The target is an acyl carrier protein from Acidobacteriota: MTPTQETIRQTLAPMALAPLPDDEEVSLFEAGVLDSFGLLEAIARLETAFGVKVPDADLVPRRFETLGKIERYFESRRSVAAG

The starting design is a 94-residue minibinder: SEEEDEEIDDEYLISFMKQMRESADAKKEALERGELDPERVLEQYEKLIKLAESLKKLVKLEETKKSFEELKSDLERYAEIAKEKIRSEEGEEQ

The predicted pose of the binder on its target:
């Protein structure tokens, strides 16, 4: 598990409606972890945790549907921001 | 370089829209029962309306776009219910 994935899980665990899945490719909506309101809150918390903003153009639910997709998104954003 | 993320198709957007509606309806019922803070609920509906508007821009089919317009309209009505509860909770006498 990467440090980025550890951060994501620590950030989302307090707000999760069900246990976070071990499988990073499981849909958080299908697992009952998030609902539509939860998606927006999750993104806001992740922005804070990583110190980056998610532009409105990137607010696509499929992009944040799984822990793996979230990790890949924020890793790409942190690399750009750090540069 | 990798291609963009998978293109969002209308089938996915319709499925997500159904989840948005179910969540919004449940929250509206709890709001009407007095179980939720109306100011917090209004804030949440306003965010969901913005999400619906953003998703509508990704829709390819006109019939799906109309469905998102209906969802947005319903969410706006629910936001108005929250606003009315905020006004009522200012302590007005009967």
């Amino acid at each position: 598990m990467t440090p980025t994935q550890e951060t994501i899980r620590q950030t989302l665990a307090p707000m999760a409606l069900a246990p976070l899945p071990d499988d990073e490719e499981v849909s958080l909506f299908e697992a009952g972890v998030l609902d539509s309101f939860g998606l927006l809150e999750a993104i806001a918390r992740l922005e804070t945790a990583f110190g980056v903003k998610v532009p409105d153009a990137d607010l696509v639910p499929r992009r944040f549907e799984t822990l793996g997709k979230i990790e890949r998104y924020f890793e790409s954003r942190r690399s750009v921001a750090a540069g | 370089s990798e291609e963009e993320d998978e293109e969002i198709d209308d089938e996915y957007l319709i499925s997500f829209m159904k989840q948005m509606r179910e969540s919004a309806d449940a929250k509206k019922e709890a709001l009407e029962r007095g179980e939720l803070d109306p100011e917090r609920v209004l804030e949440q509906y306003e965010k969901l309306i913005k999400l619906a508007e953003s998703l509508k821009k990704l829709v390819k089919l006109e019939e799906t776009k109309k469905s998102f317009e209906e969802l947005k309209s319903d969410l706006e009505r629910y936001a108005e219910i929250a606003k009315e509860k905020i006004r009522s909770e200012e302590g007005e006498e009967q």

The site on the target combines helical residues, including Phe29, Ser36, Phe37, Leu39, Leu40, Pro61 and Arg62, with loop residues such as Asp35, Leu59 and Val60. The binder meets it with its first two helices and the loop that precedes them. All structures and binding effects described here come from computation, and none from experiment.

What happens with Lys27Tyr, in the binder's first helix? The swap is computed to be unfavorable. Lys27 rests against the target's Phe37, and although a tyrosine might seem a natural partner for that ring, the mutant cannot be placed on the target with confidence. The starting design is kept.

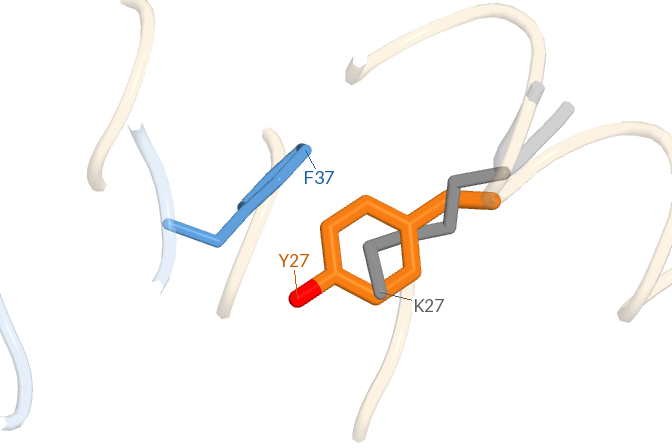
Lys27Tyr is overlaid on the earlier design's pose beside the target's Phe37, with the old side chain gray, the new one orange and the target's residues blue. In every panel, a dashed line is a polar contact in that particular model; the text counts only contacts that most of the models share.

How does Lys27Asn fare? It too is computed to be unfavorable, and its binding position is uncertain. Asparagine is short and neutral, so it may lack the reach or the charge that lysine brings to the area around the target's Phe37.

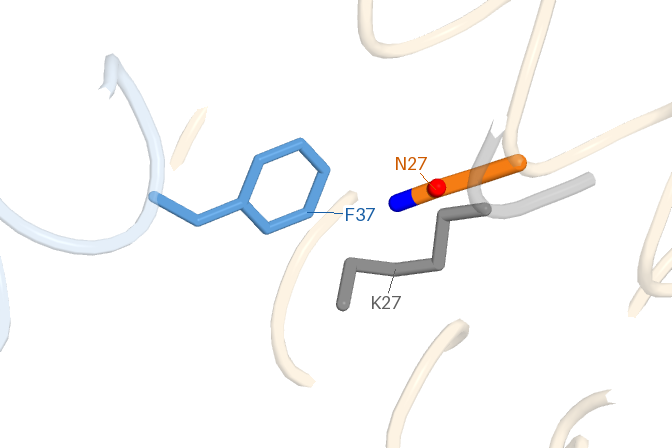
Lys27Asn is shown with the target's Phe37.

What if Phe16Leu and Met20His, in the first helix, are combined with Gln44Met, in the second? The computed effect is unfavorable. In the starting design, Phe16 touches the target's Phe29, Ser36 and Pro61, Met20 lies against Ser36, and Gln44 meets Phe37. The mutant yields no reliable model of the complex, and the blame cannot be assigned to any one swap.

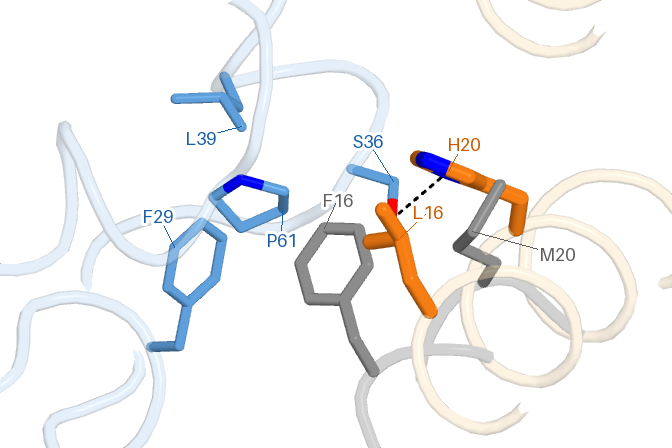
Phe16Leu and Met20His are shown with the target's Phe29, Ser36, Leu39 and Pro61.

What does Phe16Ile do by itself? It is computed to be about neutral, and is not adopted. The smaller isoleucine keeps the contact with the target's Pro61 but gives up Phe29 and Ser36. An aromatic ring therefore seems dispensable here, at least in this design.

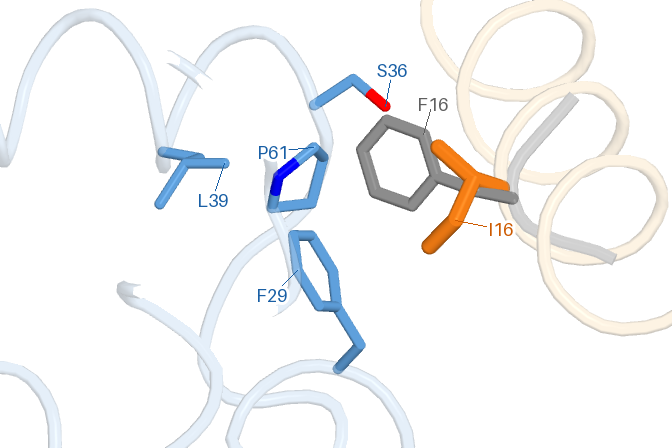
Phe16Ile is shown with the target's Phe29, Ser36, Leu39 and Pro61.

What comes of Met20Glu? This swap is computed to be strongly unfavorable. Met20 presses on the target's Ser36 and hydrogen-bonds to it through its own backbone, whereas the mutant has no dependable docked position. Putting a charge into a close contact, where it would have to shed water, may be costly.

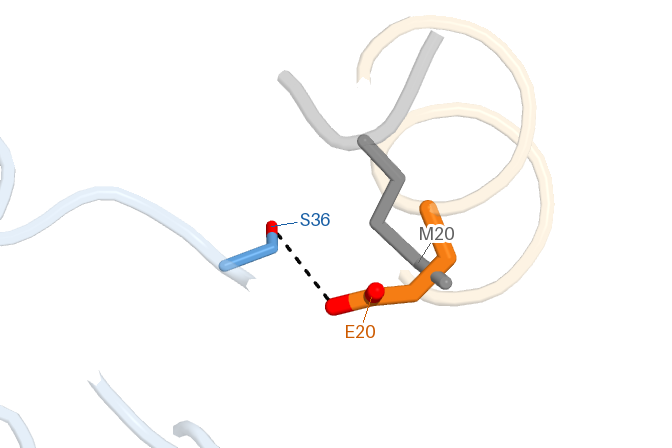
Met20Glu is shown with the target's Ser36.

What about Leu51Phe, in the second helix? It is computed to be favorable, and the mutant becomes the best design so far. Leucine reaches only the target's Leu40, while phenylalanine also meets Leu39, Leu59 and Pro61. The broad ring appears to cover a nonpolar patch that leucine leaves partly open.

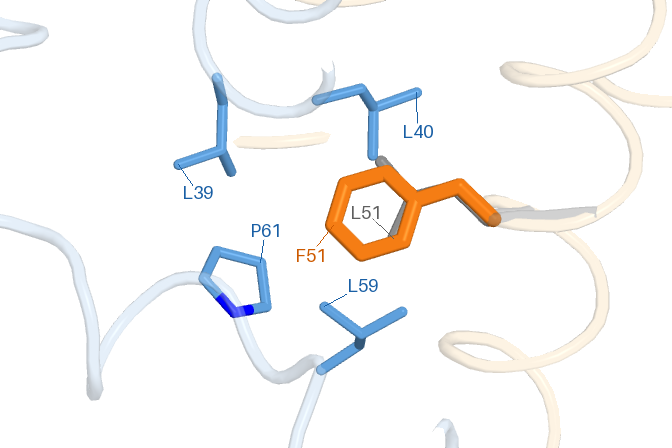
Leu51Phe is shown with the target's Leu39, Leu40, Leu59 and Pro61.

How does Leu48Phe, one helical turn away, compare? Against the new best design, it is computed to be unfavorable. The ring keeps leucine's contacts with the target's Ser36 and Phe37 and adds Leu40, but the binder's Ser23 loses touch with the target's Asp35. The extra bulk may disturb the fit of the neighboring helix. Leu48 stays.

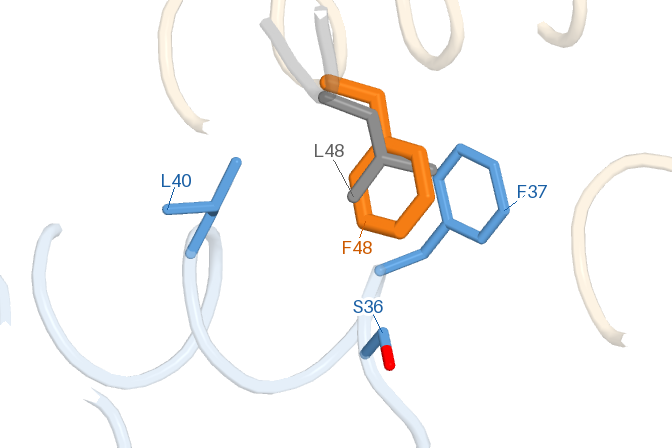
Leu48Phe is shown with the target's Ser36, Phe37 and Leu40.

What is the effect of Thr64Ile, in the third helix? The swap is computed to be favorable and is carried forward. Neither residue holds a lasting contact with the target, so the effect is presumably indirect. Elsewhere, the binder's Glu7 and Asp9 gain salt bridges to the target's Arg63 and Arg62, respectively. Meanwhile the binder's Glu7 and Tyr12 lose their hydrogen bonds to Arg62.

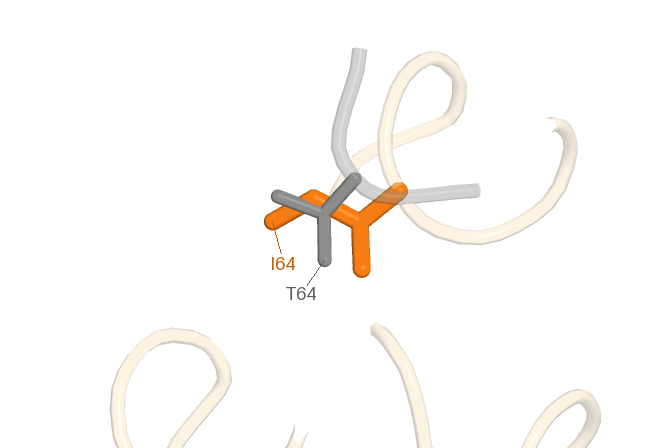
Thr64Ile is shown, with no target residue near enough to be drawn.

How does Met20Leu turn out? It is computed to be strongly unfavorable. Methionine's contact with the target's Ser36 gives way to a complex too uncertain to interpret. Leucine is uncharged, so charge cannot be the whole story at this position. Both leucine and glutamate branch, which suggests that methionine's slender, flexible shape matters.

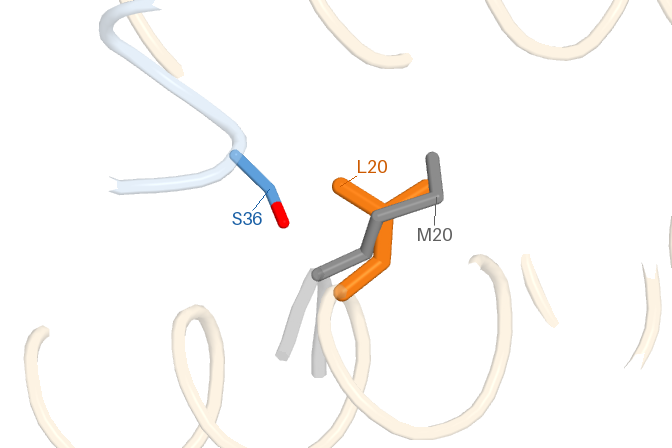
Met20Leu is shown with the target's Ser36.

What happens when Phe51Leu restores the original residue, with Ile64 now in place? The computed result is strongly unfavorable. Leucine again touches only the target's Leu40, dropping Leu39, Leu59 and Pro61, and the salt bridges from the binder's Glu7 and Asp9 disappear. The ring's predicted advantage thus holds in this background too.

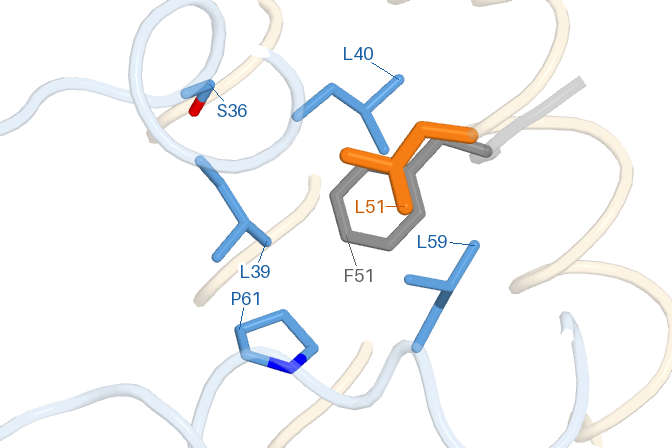
Phe51Leu is shown with the target's Ser36, Leu39, Leu40, Leu59 and Pro61.

And Phe51Val? It is likewise computed to be strongly unfavorable. Valine retains just the target's Leu40. The binder's Asp9 also loses its salt bridge to the target's Arg62, and the binder's Tyr12 no longer rests on Pro61 and Glu65. Being nonpolar is apparently not enough at position 51 without the size to span the patch, and Phe51 remains.

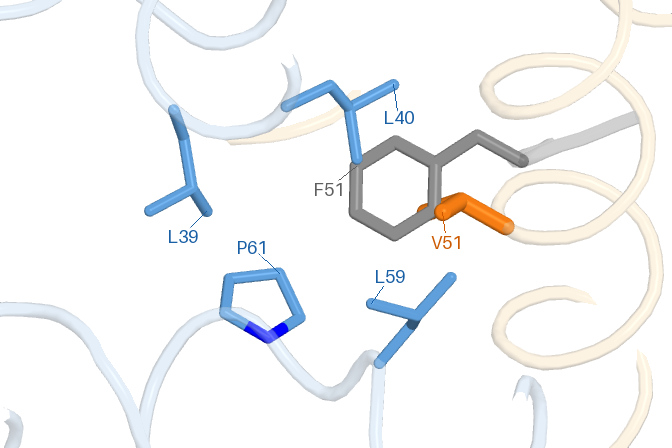
Phe51Val is shown with the target's Leu39, Leu40, Leu59 and Pro61.

What does Gln19Phe do in the first helix? This swap is computed to be favorable, giving a new best design so far. Glutamine hydrogen-bonds to the target's Ser36, whereas phenylalanine lies against Phe29, Asp35 and Ser36. The binder's Ser23 now hydrogen-bonds to the side chain and backbone of Ser36, and its Tyr12 bonds to the target's Glu65. The binder's Glu7 loses its salt bridge, and its Phe16 leaves Ser36. The trade probably pays because the ring buries more surface while Ser36 still has a polar partner.

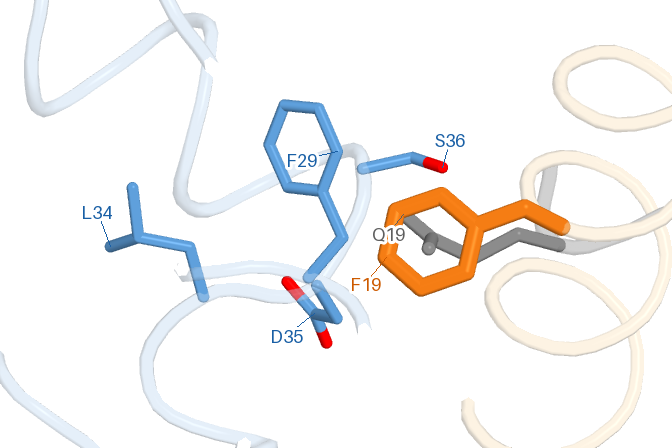
Gln19Phe is shown with the target's Phe29, Leu34, Asp35 and Ser36.

What follows from making Glu2Asp, Glu22Lys and Lys27Tyr together? The combination is computed to be strongly unfavorable. Positions 2 and 22 have no persistent target contact before or after, and Tyr27 touches the target's Phe37 as lysine does. The binder's Asp9 loses its salt bridge to the target's Arg62, while the binder's Tyr12 gains a hydrogen bond to that arginine's backbone. This mutant alone cannot show which swap is responsible.

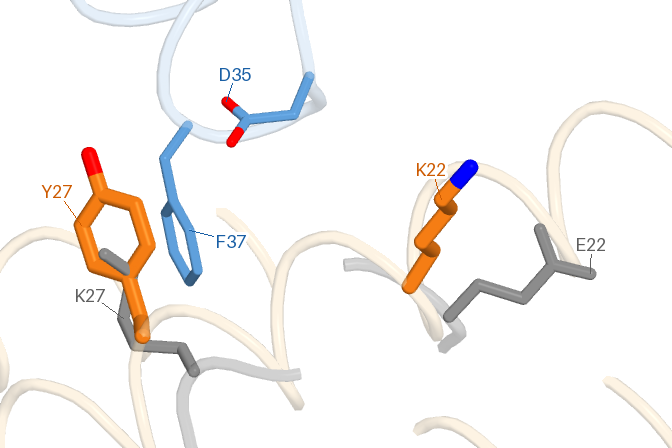
Lys27Tyr and Glu22Lys are shown with the target's Asp35 and Phe37.

What does Glu2Asp do alone? Its computed effect is roughly neutral, and the best design so far stands. The swap preserves the negative charge at a loop position that does not steadily engage the target. The binder's Ser23 loses its packing against the target's Ser36, with little apparent consequence.

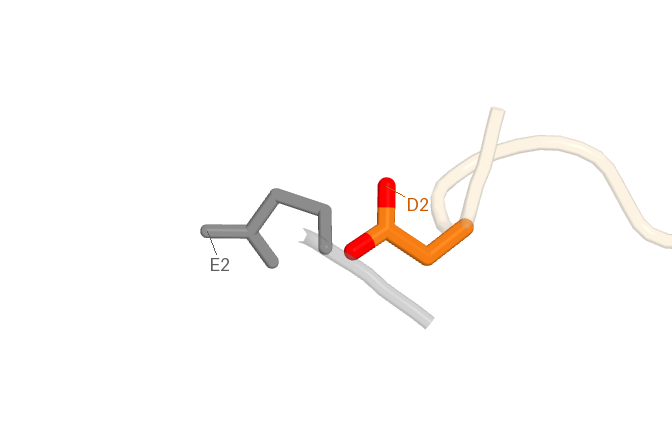
Glu2Asp is shown with the old binder overlaid on the new pose and no target residue close enough to draw.

What does Lys27Tyr do alone in the current design? It is computed to be strongly unfavorable, enough to account for the triple mutant's decline, though Glu22Lys remains untested by itself. Tyrosine still meets the target's Phe37, and the binder's Tyr12 gains a hydrogen bond to the backbone of the target's Arg62, so the contacts do not explain the loss. Lysine's flexibility or positive charge may matter, which would also fit the asparagine result.

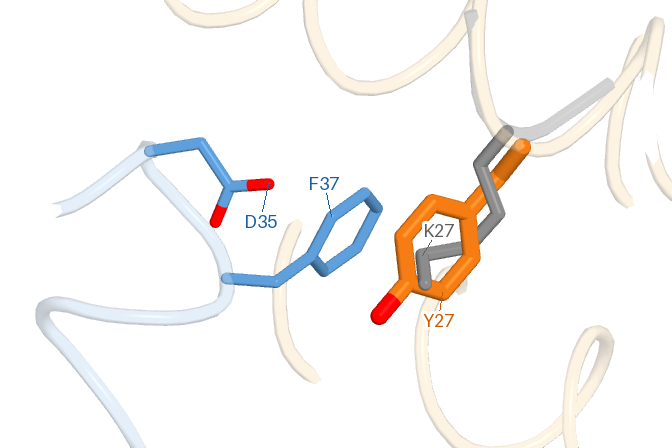
Lys27Tyr is shown with the target's Asp35 and Phe37.

How does Leu48Ala fare? The swap is computed to be strongly unfavorable. Alanine keeps the target's Phe37 but no longer reaches Ser36. The binder's Ser23 loses its packing on Ser36 and its bond to that residue's backbone, Asp9 loses its salt bridge, and the binder's Arg40 comes near the target's like-charged Arg45. New contacts from the binder's Phe16 to Ser36 and Ala24 to Phe37 seem not to compensate. Taken with the phenylalanine result, this suggests that position 48 needs a medium-sized side chain.

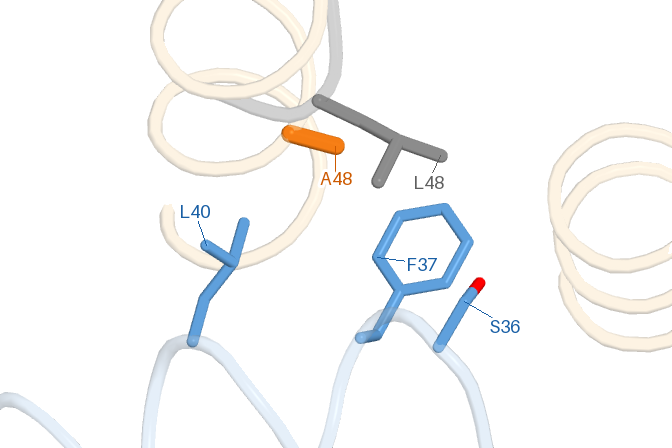
Leu48Ala is shown with the target's Ser36, Phe37 and Leu40.

What happens when Glu11Ala, Leu48Gln and Ser54Ile come together? The set is computed to be favorable, and all three swaps are kept. Gln48, close to leucine in size, preserves the packing on the target's Ser36 and Phe37 and adds hydrogen bonds to the side chain and backbone of Ser36. Ser54 only grazes the target's Asp56, whereas Ile54 settles against Asp56 and Leu59. Position 11 makes no steady target contact either way. The new bonds and the wider packing are both plausible contributors, but no mutant separates the swaps.

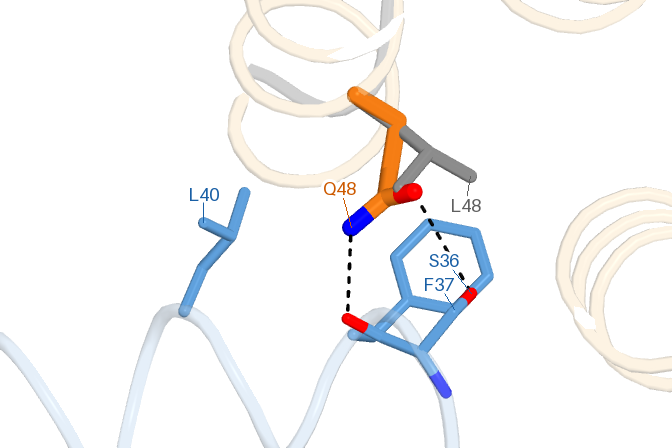
Leu48Gln is shown with the target's Ser36, Phe37 and Leu40.

This mutant is the best design overall, carrying Glu11Ala, Gln19Phe, Leu48Gln, Leu51Phe, Ser54Ile and Thr64Ile. It is predicted to be far better than the start, with a confidently modelled interface. Its sequence is: SEEEDEEIDDAYLISFMKFMRESADAKKEALERGELDPERVLEQYEKQIKFAEILKKLVKLEEIKKSFEELKSDLERYAEIAKEKIRSEEGEEQ

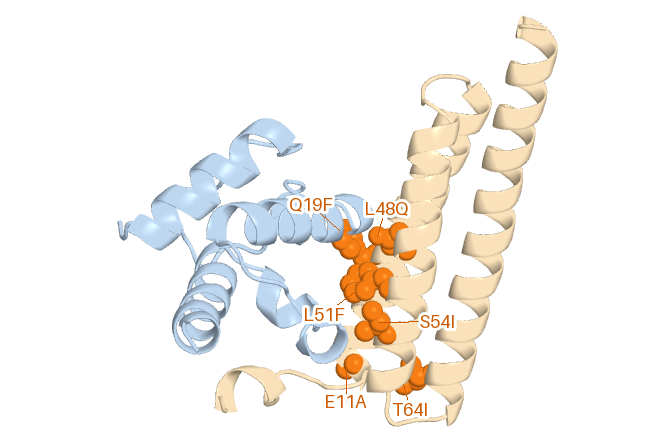
The whole final complex is shown with the target pale blue, the binder pale orange and the side chains that differ from the start as orange spheres.

What, then, does this target want from a binder? The predictions favor large aromatic side chains at binder position 51, over the target's Leu39 and Leu40, and at position 19, against Phe29, Asp35 and Ser36. Around the target's Ser36 and Phe37, they favor methionine at 20, lysine at 27 and a medium-sized residue at 48, with Ser23 and Gln48 supplying hydrogen bonds in the final model. Position 16 accepts either phenylalanine or isoleucine against the target's Pro61, and isoleucine at 64 helps without steady contact. Gln48 and Ile54 are supported only as part of a group.

At the edge of the final model, the binder's Glu3 and Asp9 pair with the target's Arg72 and Arg62, and the binder's Tyr12 bonds to Glu65, though no mutant tests these pairings directly. The predictions argue against shrinking position 51 to leucine or valine, putting glutamate or leucine at 20, placing tyrosine or asparagine at 27, and making position 48 as small as alanine or as bulky as phenylalanine.